# A nanobody against an acidic surface of an SRPBCC family protein

The surface covered by the nanobody was a largely acidic patch of an SRPBCC family protein. It comprised a loop leading from a strand into a helix, a glycine-containing turn between two strands, and the end of another helix.

Target sequence: MRSPEAGSHRIRAPMGPISAEIEIDAPRERVFAFLADLAARPSFTDHFLTGFHLTRIESAGVGAGARFRAKGPLRSVWQDTCITSLEEPFRIVEAGRGGRGNRIPNHTVWELKEASGGLTTVRVAYWTQPRPGDRGLELFSLGSVWQARGWRQALRRLRDELESDEALPERIAVAGGNRYATGIP

Starting nanobody: EVQLVESGGGLVQAGGSLRLSCAASGRTFSLYSMGWFRQAPGKERTFVARIKLSNGITYYADSVKGRFTISRDNAKNTVYLQMNSLKPEDTAIYYCAASGKRGNVRNYDYWGQGTQVTVSS

In silico complex, binder last:
Amino acid sequence: MRSPEAGSHRIRAPMGPISAEIEIDAPRERVFAFLADLAARPSFTDHFLTGFHLTRIESAGVGAGARFRAKGPLRSVWQDTCITSLEEPFRIVEAGRGGRGNRIPNHTVWELKEASGGLTTVRVAYWTQPRPGDRGLELFSLGSVWQARGWRQALRRLRDELESDEALPERIAVAGGNRYATGIP
Amino acid sequence: EVQLVESGGGLVQAGGSLRLSCAASGRTFSLYSMGWFRQAPGKERTFVARIKLSNGITYYADSVKGRFTISRDNAKNTVYLQMNSLKPEDTAIYYCAASGKRGNVRNYDYWGQGTQVTVSS
């Protein structure tokens, strides 16, 4: 079949992925709930994602969306994101578009794993899919090294936020988490 | 210094229950987290459950969620592990452990001597 290649469309090639990971002293379910709520996202990302605002009333769950300016080495670029998949308690998938005319797709994946001592390993991966003609614009505007630095700092801020939680001592286990009332002998 | 003493281990048939206790003594005011690890013969020590002492938040390994419950007696420096629906795979030496610093949960500073739990099929 020699001629099918003549009908091929332009191929999008990914830039990235950029990834970072950290261990957080918080139960995986708590970390997941915090990440899955876009209203909480600015608390640990506003050093490099500014003007962050929700595009829908619902801030959490599949279909929740937001728009923001991502800081690059030379300029800031508008981007959006939308939660497209939730696999509680271990995976959140986000997709959006950005750049001039919103023509460059972007992707973010969060993965949560149980780590030694009951900690949670949090990994974020980020990439874009510019057309070949847009790769220079993407590199000039966002810079993969700049985004990696931003996400590493975001993970450190996320850790500080989640590890600073204070709560009253538990007296009764909540329904759905354990089958018994516990915490009080 | 802090000393940890476990009790409550033993032999039980599959589907049965046991309750482990861990009493902490000594300079316990500085403890941050207390919990349980286990080690089967020939295997590395693995996390089971812990409780953060400042706020009561509990943590469980995936393998024991829904079957094991950790709790604390606030009036005593004692934690309990209620183990229900026991399986032969739960057979191990169970160690109580405690961390003396907030955020230093990767390195537990204090360990008990361990108590044997054996689950027969």
């Amino acid at each position: 079949m020699r001629s099918p290649e003549a009908g091929s469309h332009r191929i999008r090639a990914p830039m990235g992925p950029i990834s970072a990971e950290i261990e957080i002293d918080a139960p995986r379910e708590r970390v997941f709930a915090f990440l899955a709520d876009l209203a909480a996202r600015p608390s640990f990302t506003d050093h490099f994602l500014t003007g962050f605002h929700l595009t829908r009333i619902e801030s959490a769950g599949v279909g929740a969306g937001a728009r923001f300016r991502a800081k690059g080495p030379l300029r800031s670029v508008w981007q959006d994101t939308c939660i497209t998949s939730l696999e509680e308690p271990f995976r959140i998938v986000e997709a959006g578009r950005g750049g001039r005319g919103n023509r460059i797709p972007n992707h973010t994946v969060w993965e949560l794993k149980e780590a030694s001592g009951g900690l949670t390993t949090v990994r974020v991966a980020y990439w874009t899919q510019p057309r070949p003609g847009d790769r220079g614009l993407e590199l000039f505007s966002l810079g993969s090294v700049w985004q990696a630095r931003g996400w590493r700092q975001a993970l450190r801020r996320l850790r500080d936020e989640l590890e600073s939680d204070e709560a009253l001592p538990e007296r009764i286990a909540v329904a759905g988490g354990n089958r018994y009332a516990t915490g009080i002998p | 210094e802090v000393q940890l003493v476990e009790s409550g281990g033993g032999l039980v048939q599959a589907g049965g229950s046991l309750r482990l206790s861990c009493a902490a003594s000594g300079r316990t005011f500085s403890l941050y987290s207390m919990g349980w690890f286990r080690q089967a013969p020939g295997k590395e020590r693995t996390f089971v459950a812990r409780i953060k002492l400042s706020n009561g938040i509990t943590y469980y390994a995936d393998s024991v969620k829904g079957r094991f419950t950790i709790s604390r007696d606030n009036a005593k420096n004692t934690v309990y592990l209620q183990m229900n629906s026991l399986k032969p795979e739960d057979t191990a030496i169970y160690y109580c452990a405690a961390s003396g610093k907030r955020g230093n949960v990767r390195n537990y500073d204090y360990w008990g001597q361990g108590t044997q739990v054996t689950v027969s099929s």

All structures and binding outcomes described here came from computation, not from experiment. Residues were numbered sequentially along each chain, without an antibody numbering scheme.

In the starting model, target D25 formed salt bridges with binder R50 and K52 and hydrogen bonds with binder Y32 and Y59. The nanobody framework also took part: F47 lay against target G117 and G118, while D62 and K65 paired with target R28 and E29, respectively. Each mutant was built from, and compared with, the best design so far, called the reference.

## CDR2 at the rim of the interface

The predicted consequence of N55W was greatly weakened binding. Binder N55 had only grazed target D165, and with tryptophan there the nanobody could not be placed reliably on the target. So light a contact did not explain the loss, although the CDR2 turn may have needed a backbone shape that asparagine adopts more easily.

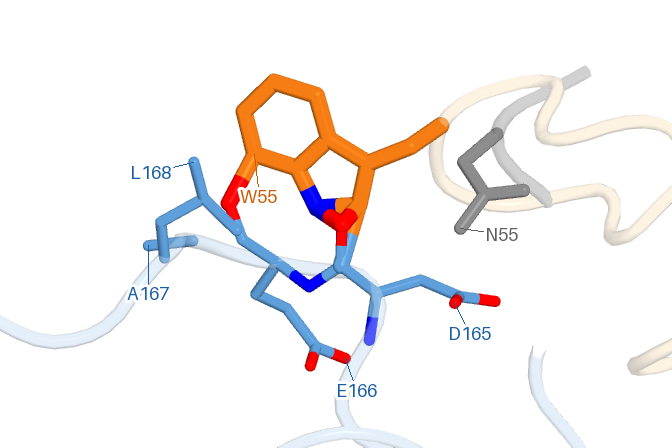
N55W near target D165, E166, A167 and L168, with the old side chain in gray, the new one in orange and target residues in blue. Throughout, dashed lines are the polar contacts of just the one model drawn; only those that persist from model to model count as bonds in the text.

Following G56R, the nanobody was expected to bind about as tightly as the reference. Neither glycine nor arginine at this CDR2 position made a lasting contact, which suggested that the added positive charge found no partner on the target. The substitution was not kept.

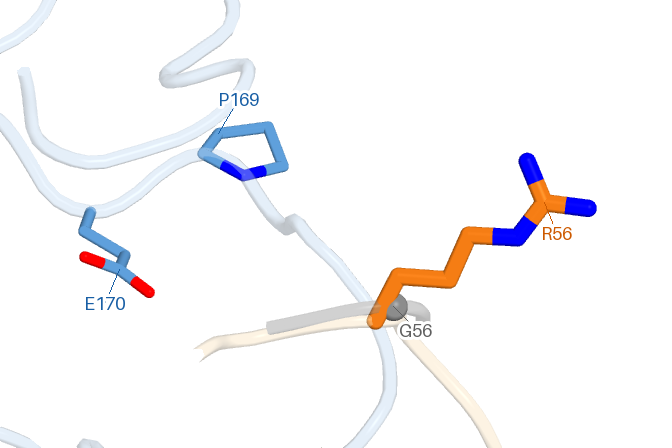
G56R with target P169 and E170.

## CDR2 and CDR3 around the target's D25 loop

The computed verdict on I57D with R106D was sharply reduced binding. In CDR2, I57 had rested against target P27 and R30, while in CDR3, R106 had formed a salt bridge with target E23 and leaned on L119. The mutant gave no dependable model of the complex. Lost packing and repulsion from E23 were both plausible causes, but their shares could not be separated.

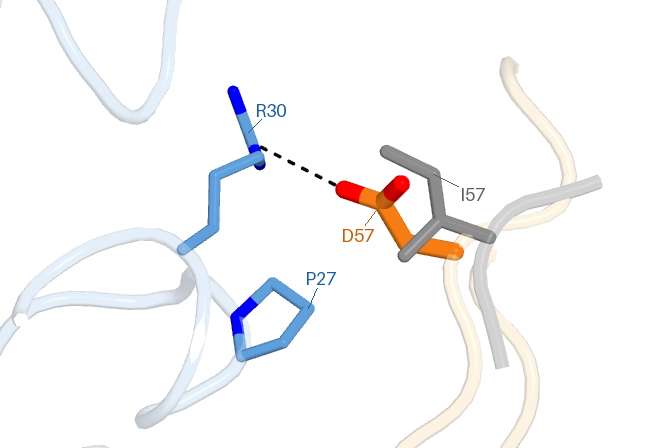
I57D with target P27 and R30.

For R50H, predicted binding deteriorated severely relative to the reference. This CDR2 arginine had linked two parts of the target, pairing with D25 and donating a hydrogen bond to the backbone of G117. Histidine, shorter and mostly uncharged, probably could not do both, and the mutant's position on the target was uncertain.

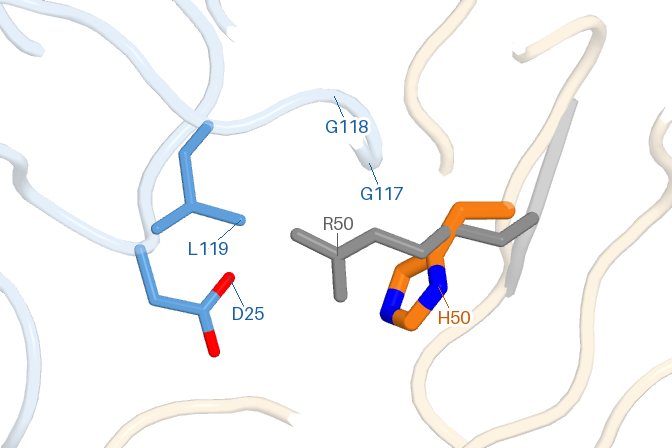
R50H, laid onto the reference pose, with target D25, G117, G118 and L119.

The modelled interaction of the mutant carrying Y59D and R106Q lost much of its strength against the reference. Binder Y59, in CDR2, had lain along target D25, A26 and P27, hydrogen bonding to both the side chain and backbone of D25. No trustworthy arrangement emerged for the mutant. Aspartate would have brought a like charge toward D25, and glutamine could not have maintained the salt bridge to target E23.

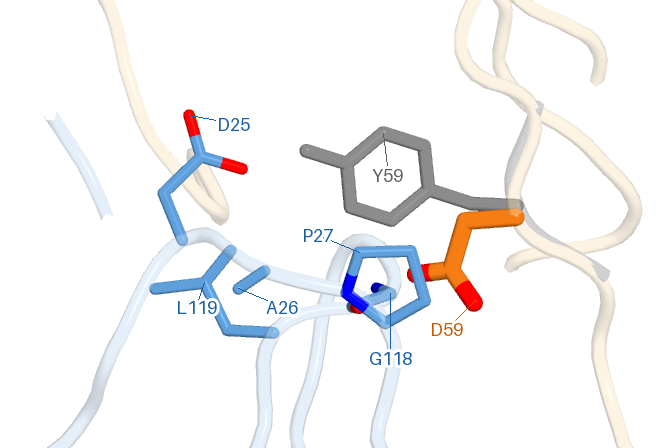
Y59D, laid onto the reference pose, with target D25, A26, P27, G118 and L119.

When the binder acquired G56L, I57T and Y59H, the complex was predicted to be far less stable. G56 had made no steady contact, but I57 and Y59 had both covered target P27. Their smaller, more polar replacements may have eroded that packing, although with three changes and no reliable structure, no single one could be blamed.

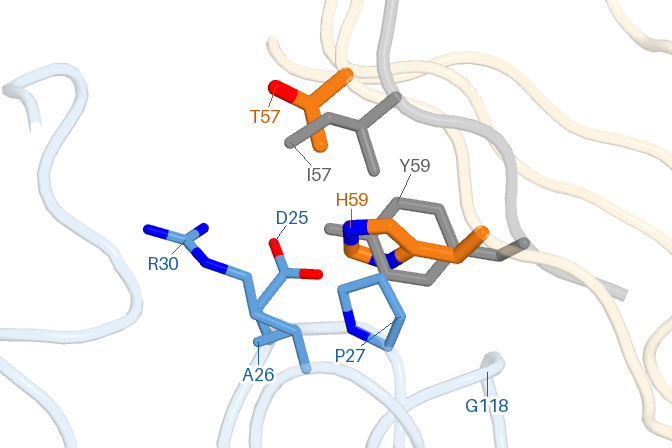
Y59H and I57T with target D25, A26, P27, R30 and G118.

The predicted consequence of Y59W was essentially preserved binding. Tryptophan still covered target D25, A26 and P27, and also reached G118. Hydrogen bonds to the backbones of A26 and G118 replaced those to D25, while binder R50 lost its bond to target G117. These gains and losses appeared to balance, suggesting that another large ring could stand in for tyrosine. The reference was retained.

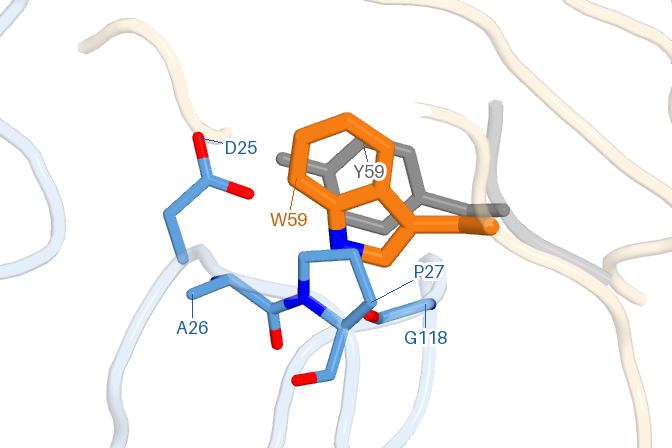
Y59W with target D25, A26, P27 and G118.

Following I57F, the nanobody was expected to bind far less tightly. Isoleucine had fitted against target P27 and R30, whereas the phenylalanine mutant had no well-defined placement. Both residues are hydrophobic, so the compact, branched shape of isoleucine seemed to matter.

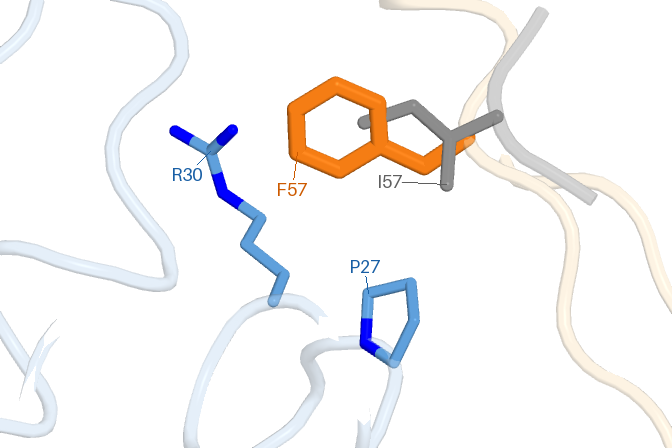
I57F with target P27 and R30.

The computed verdict on Y59P was greatly reduced binding. Proline offered neither the aromatic face that had covered target D25 through P27 nor a hydroxyl group for hydrogen bonding. It also restricts the backbone and may have distorted this strand of the binder, but the model was too uncertain to show that.

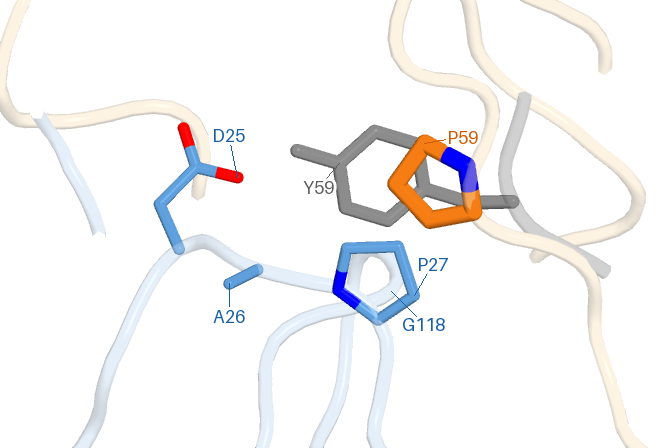
Y59P with target D25, A26, P27 and G118.

For Y59D combined with Y108S, predicted binding fell far below that of the reference. One substitution removed the ring lying on the target's D25 loop, and the other removed a CDR3 ring that had merely brushed target G117. The old contacts pointed toward position 59, but this pair, which yielded no dependable complex, could not settle the matter.

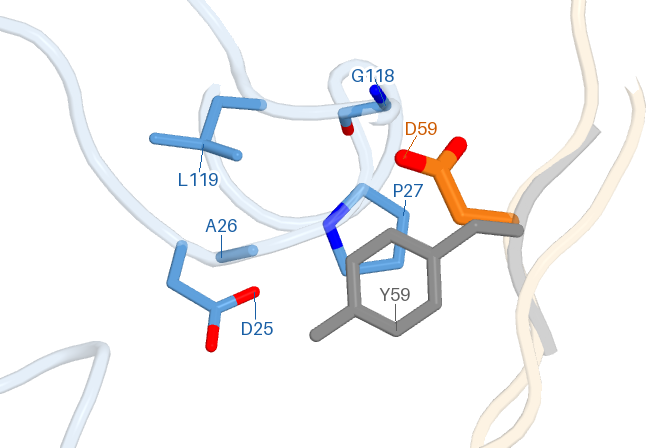
Y59D from the mutant also carrying Y108S, laid onto the reference pose, with target D25, A26, P27, G118 and L119.

The modelled interaction of the I57Y mutant lost strength against the reference. The decline was milder than with phenylalanine, but again no reliable arrangement replaced the packing of isoleucine on target P27 and R30. This supported the inference that an aromatic ring suited the site poorly.

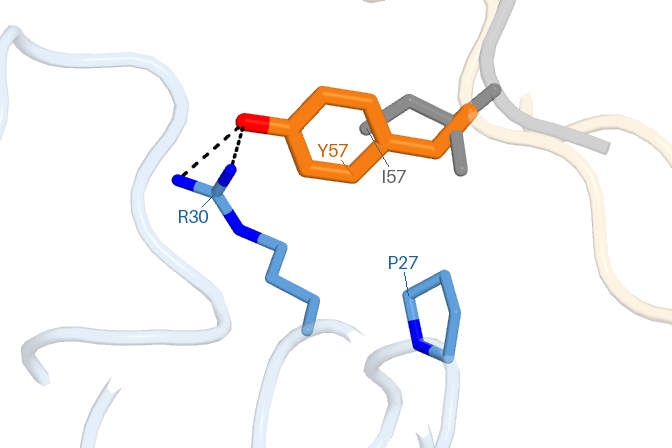
I57Y with target P27 and R30.

When the binder acquired Y59D alone, the complex was predicted to be much less stable. The mutant could not be positioned with confidence, so this substitution was sufficient for a large loss without any change in CDR3. The likely reason was that it removed broad packing on the target loop while placing a carboxylate beside that of D25.

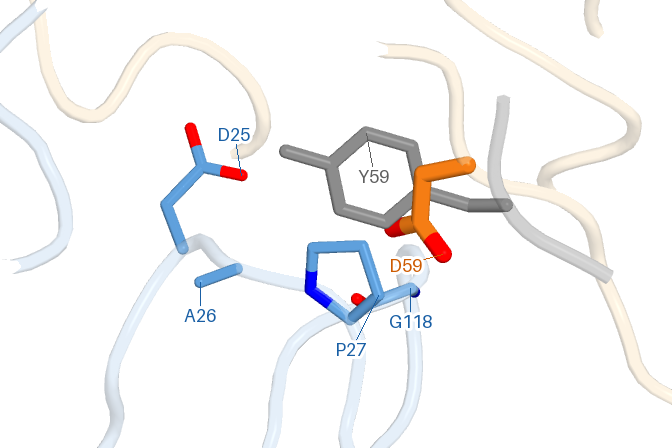
Y59D alone with target D25, A26, P27 and G118.

## CDR3 and the target's G117 turn

The predicted consequence of V105E was binding much like that of the reference. Binder V105 had packed against target L119, whereas glutamate only skimmed S116 and G117. The small hydrophobic contact thus seemed dispensable, but its replacement brought no advantage and valine stayed.

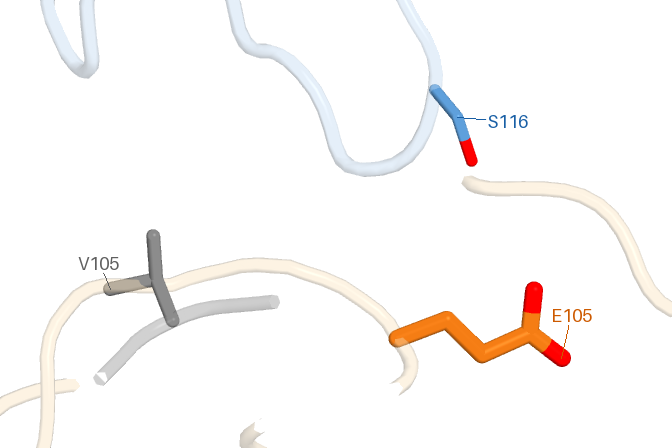
V105E with target S116, the old binder laid onto the new pose.

Following Y108M, the nanobody was expected to bind more tightly. Tyrosine had scarcely reached target G117, and methionine made no persistent contact at all. The gains appeared elsewhere: binder K52 acquired a hydrogen bond to the backbone of target E163 and a salt bridge with D165, and binder R102 settled against E163. A slimmer, more flexible side chain may have let the binder's loops adjust toward the end of that helix. This mutant became the reference.

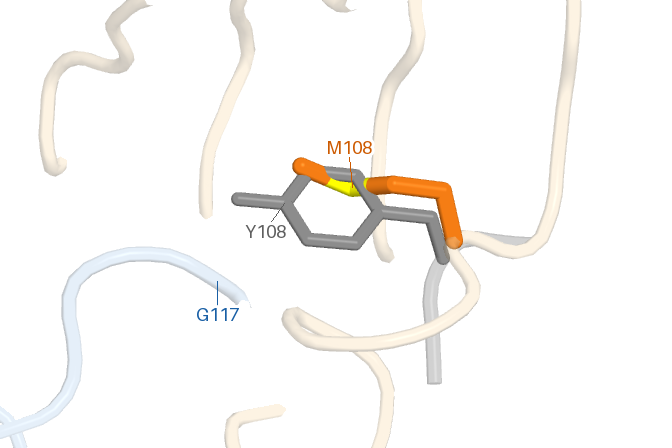
Y108M with target G117.

## The binding loops and the target's P27 patch

The computed verdict on Y59F with N107D was improved binding. Phenylalanine kept the packing on target D25, A26 and P27, but gave up both hydrogen bonds and a contact that tyrosine had made with G118 in the reference. The hydroxyl was therefore unnecessary in this setting. CDR3 position 107 had no stable target contact before or after, so the contacts did not explain the gain, and neither substitution could be credited alone. Both joined Y108M in the reference.

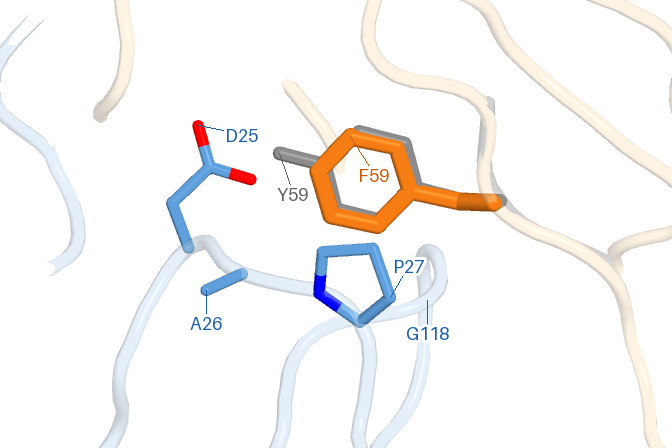
Y59F with target D25, A26, P27 and G118.

For M34I, G56D and T58Y together, predicted binding improved relative to the reference. Position 34 in CDR1 and position 56 in CDR2 formed no lasting contact in either design, and tyrosine at 58 touched target P27 only lightly, as threonine had. The contacts offered no explanation, though an indirect effect on loop shape was possible. All three substitutions were carried forward.

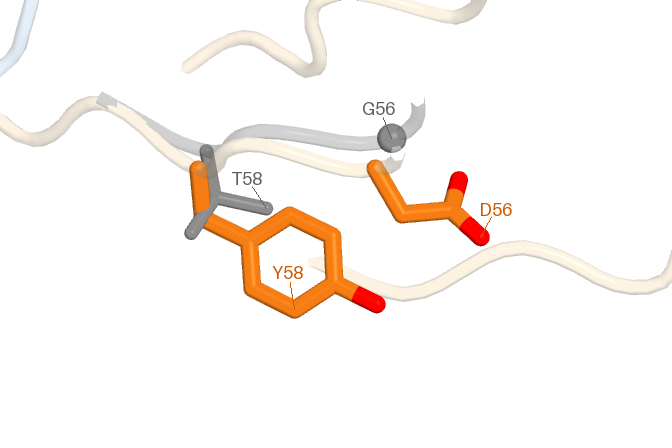
T58Y and G56D, with no target residue close enough to be drawn.

The modelled interaction of the I57D mutant was weaker than that of this reference. Aspartate remained against target P27 and exchanged the packing on R30 for a salt bridge, while binder K52 lost its salt bridge to target D165. The new ion pair apparently did not repay those losses, and the substitution was dropped.

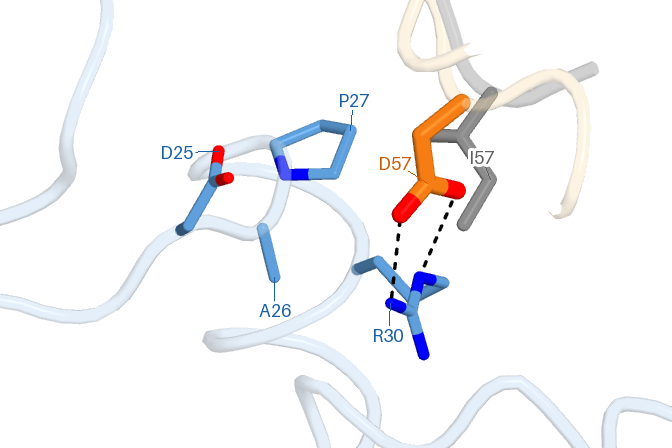
I57D with target D25, A26, P27 and R30.

When the binder acquired I57W and V105L, the complex was predicted to be less stable. Tryptophan added target A26 and L162 to the contacts with P27 and R30, and leucine reached target D25 as well as L119. However, the salt bridge from binder K52 to target D165 was again lost. The extra bulk may have shifted CDR2, although the two effects were not separated. The reference stood.

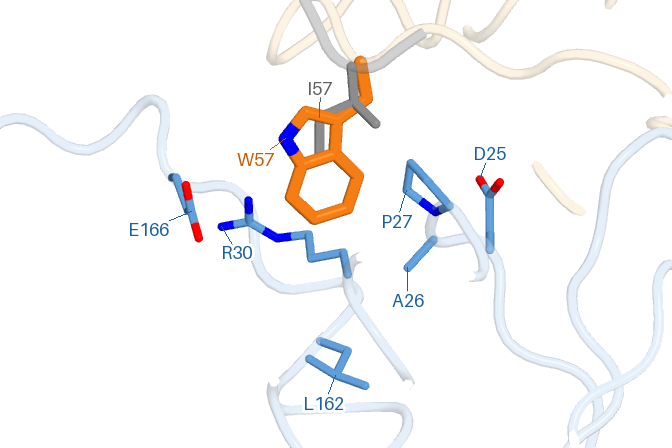
I57W with target D25, A26, P27, R30, L162 and E166.

## The interface as a whole

The best design carried M34I, G56D, T58Y, Y59F, N107D and Y108M. It was predicted to bind far better than the starting nanobody, and its interface was modelled with confidence.

Final nanobody: EVQLVESGGGLVQAGGSLRLSCAASGRTFSLYSIGWFRQAPGKERTFVARIKLSNDIYFYADSVKGRFTISRDNAKNTVYLQMNSLKPEDTAIYYCAASGKRGNVRDMDYWGQGTQVTVSS

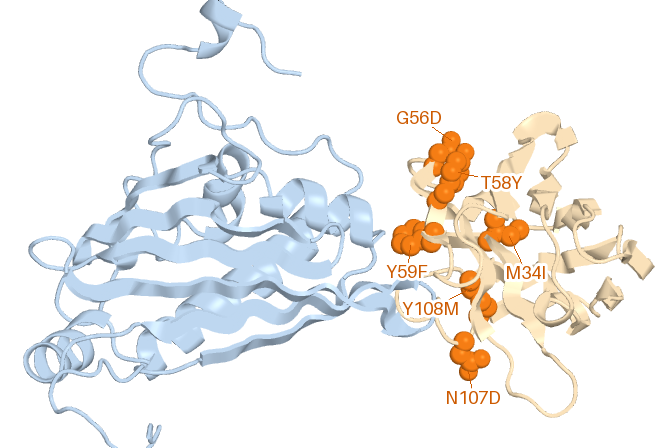
The final complex, with the target in pale blue, the binder in pale orange and side chains that differ from the start as orange spheres.

The predictions favored a binder that met the target's acidic groups with positive charges and hydrogen bond donors. In the final model, binder Y32 and R50 held target D25. Binder K52, no longer paired with D25, joined S54 in engaging target D165, while binder R102 and R106 paired with target E163 and E23. The framework kept F47 on the target's glycine turn, and D62 and K65 opposite target R28 and E29. Of these residues, only R50 was substituted on its own, so the case for the rest lay mainly in their modelled contacts.

Around target P27, the predictions favored a compact, branched hydrophobic residue, isoleucine, at binder position 57 and an aromatic one at 59, where phenylalanine, tyrosine and tryptophan were all accommodated. They preferred methionine to tyrosine at 108 and tolerated some variation at 56 and 105. They disfavored histidine at 50, tryptophan at 55, aromatic residues or aspartate at 57, and aspartate or proline at 59. Added contacts did not ensure stronger predicted binding, and every improvement left R50, I57 and an aromatic ring at 59 in place.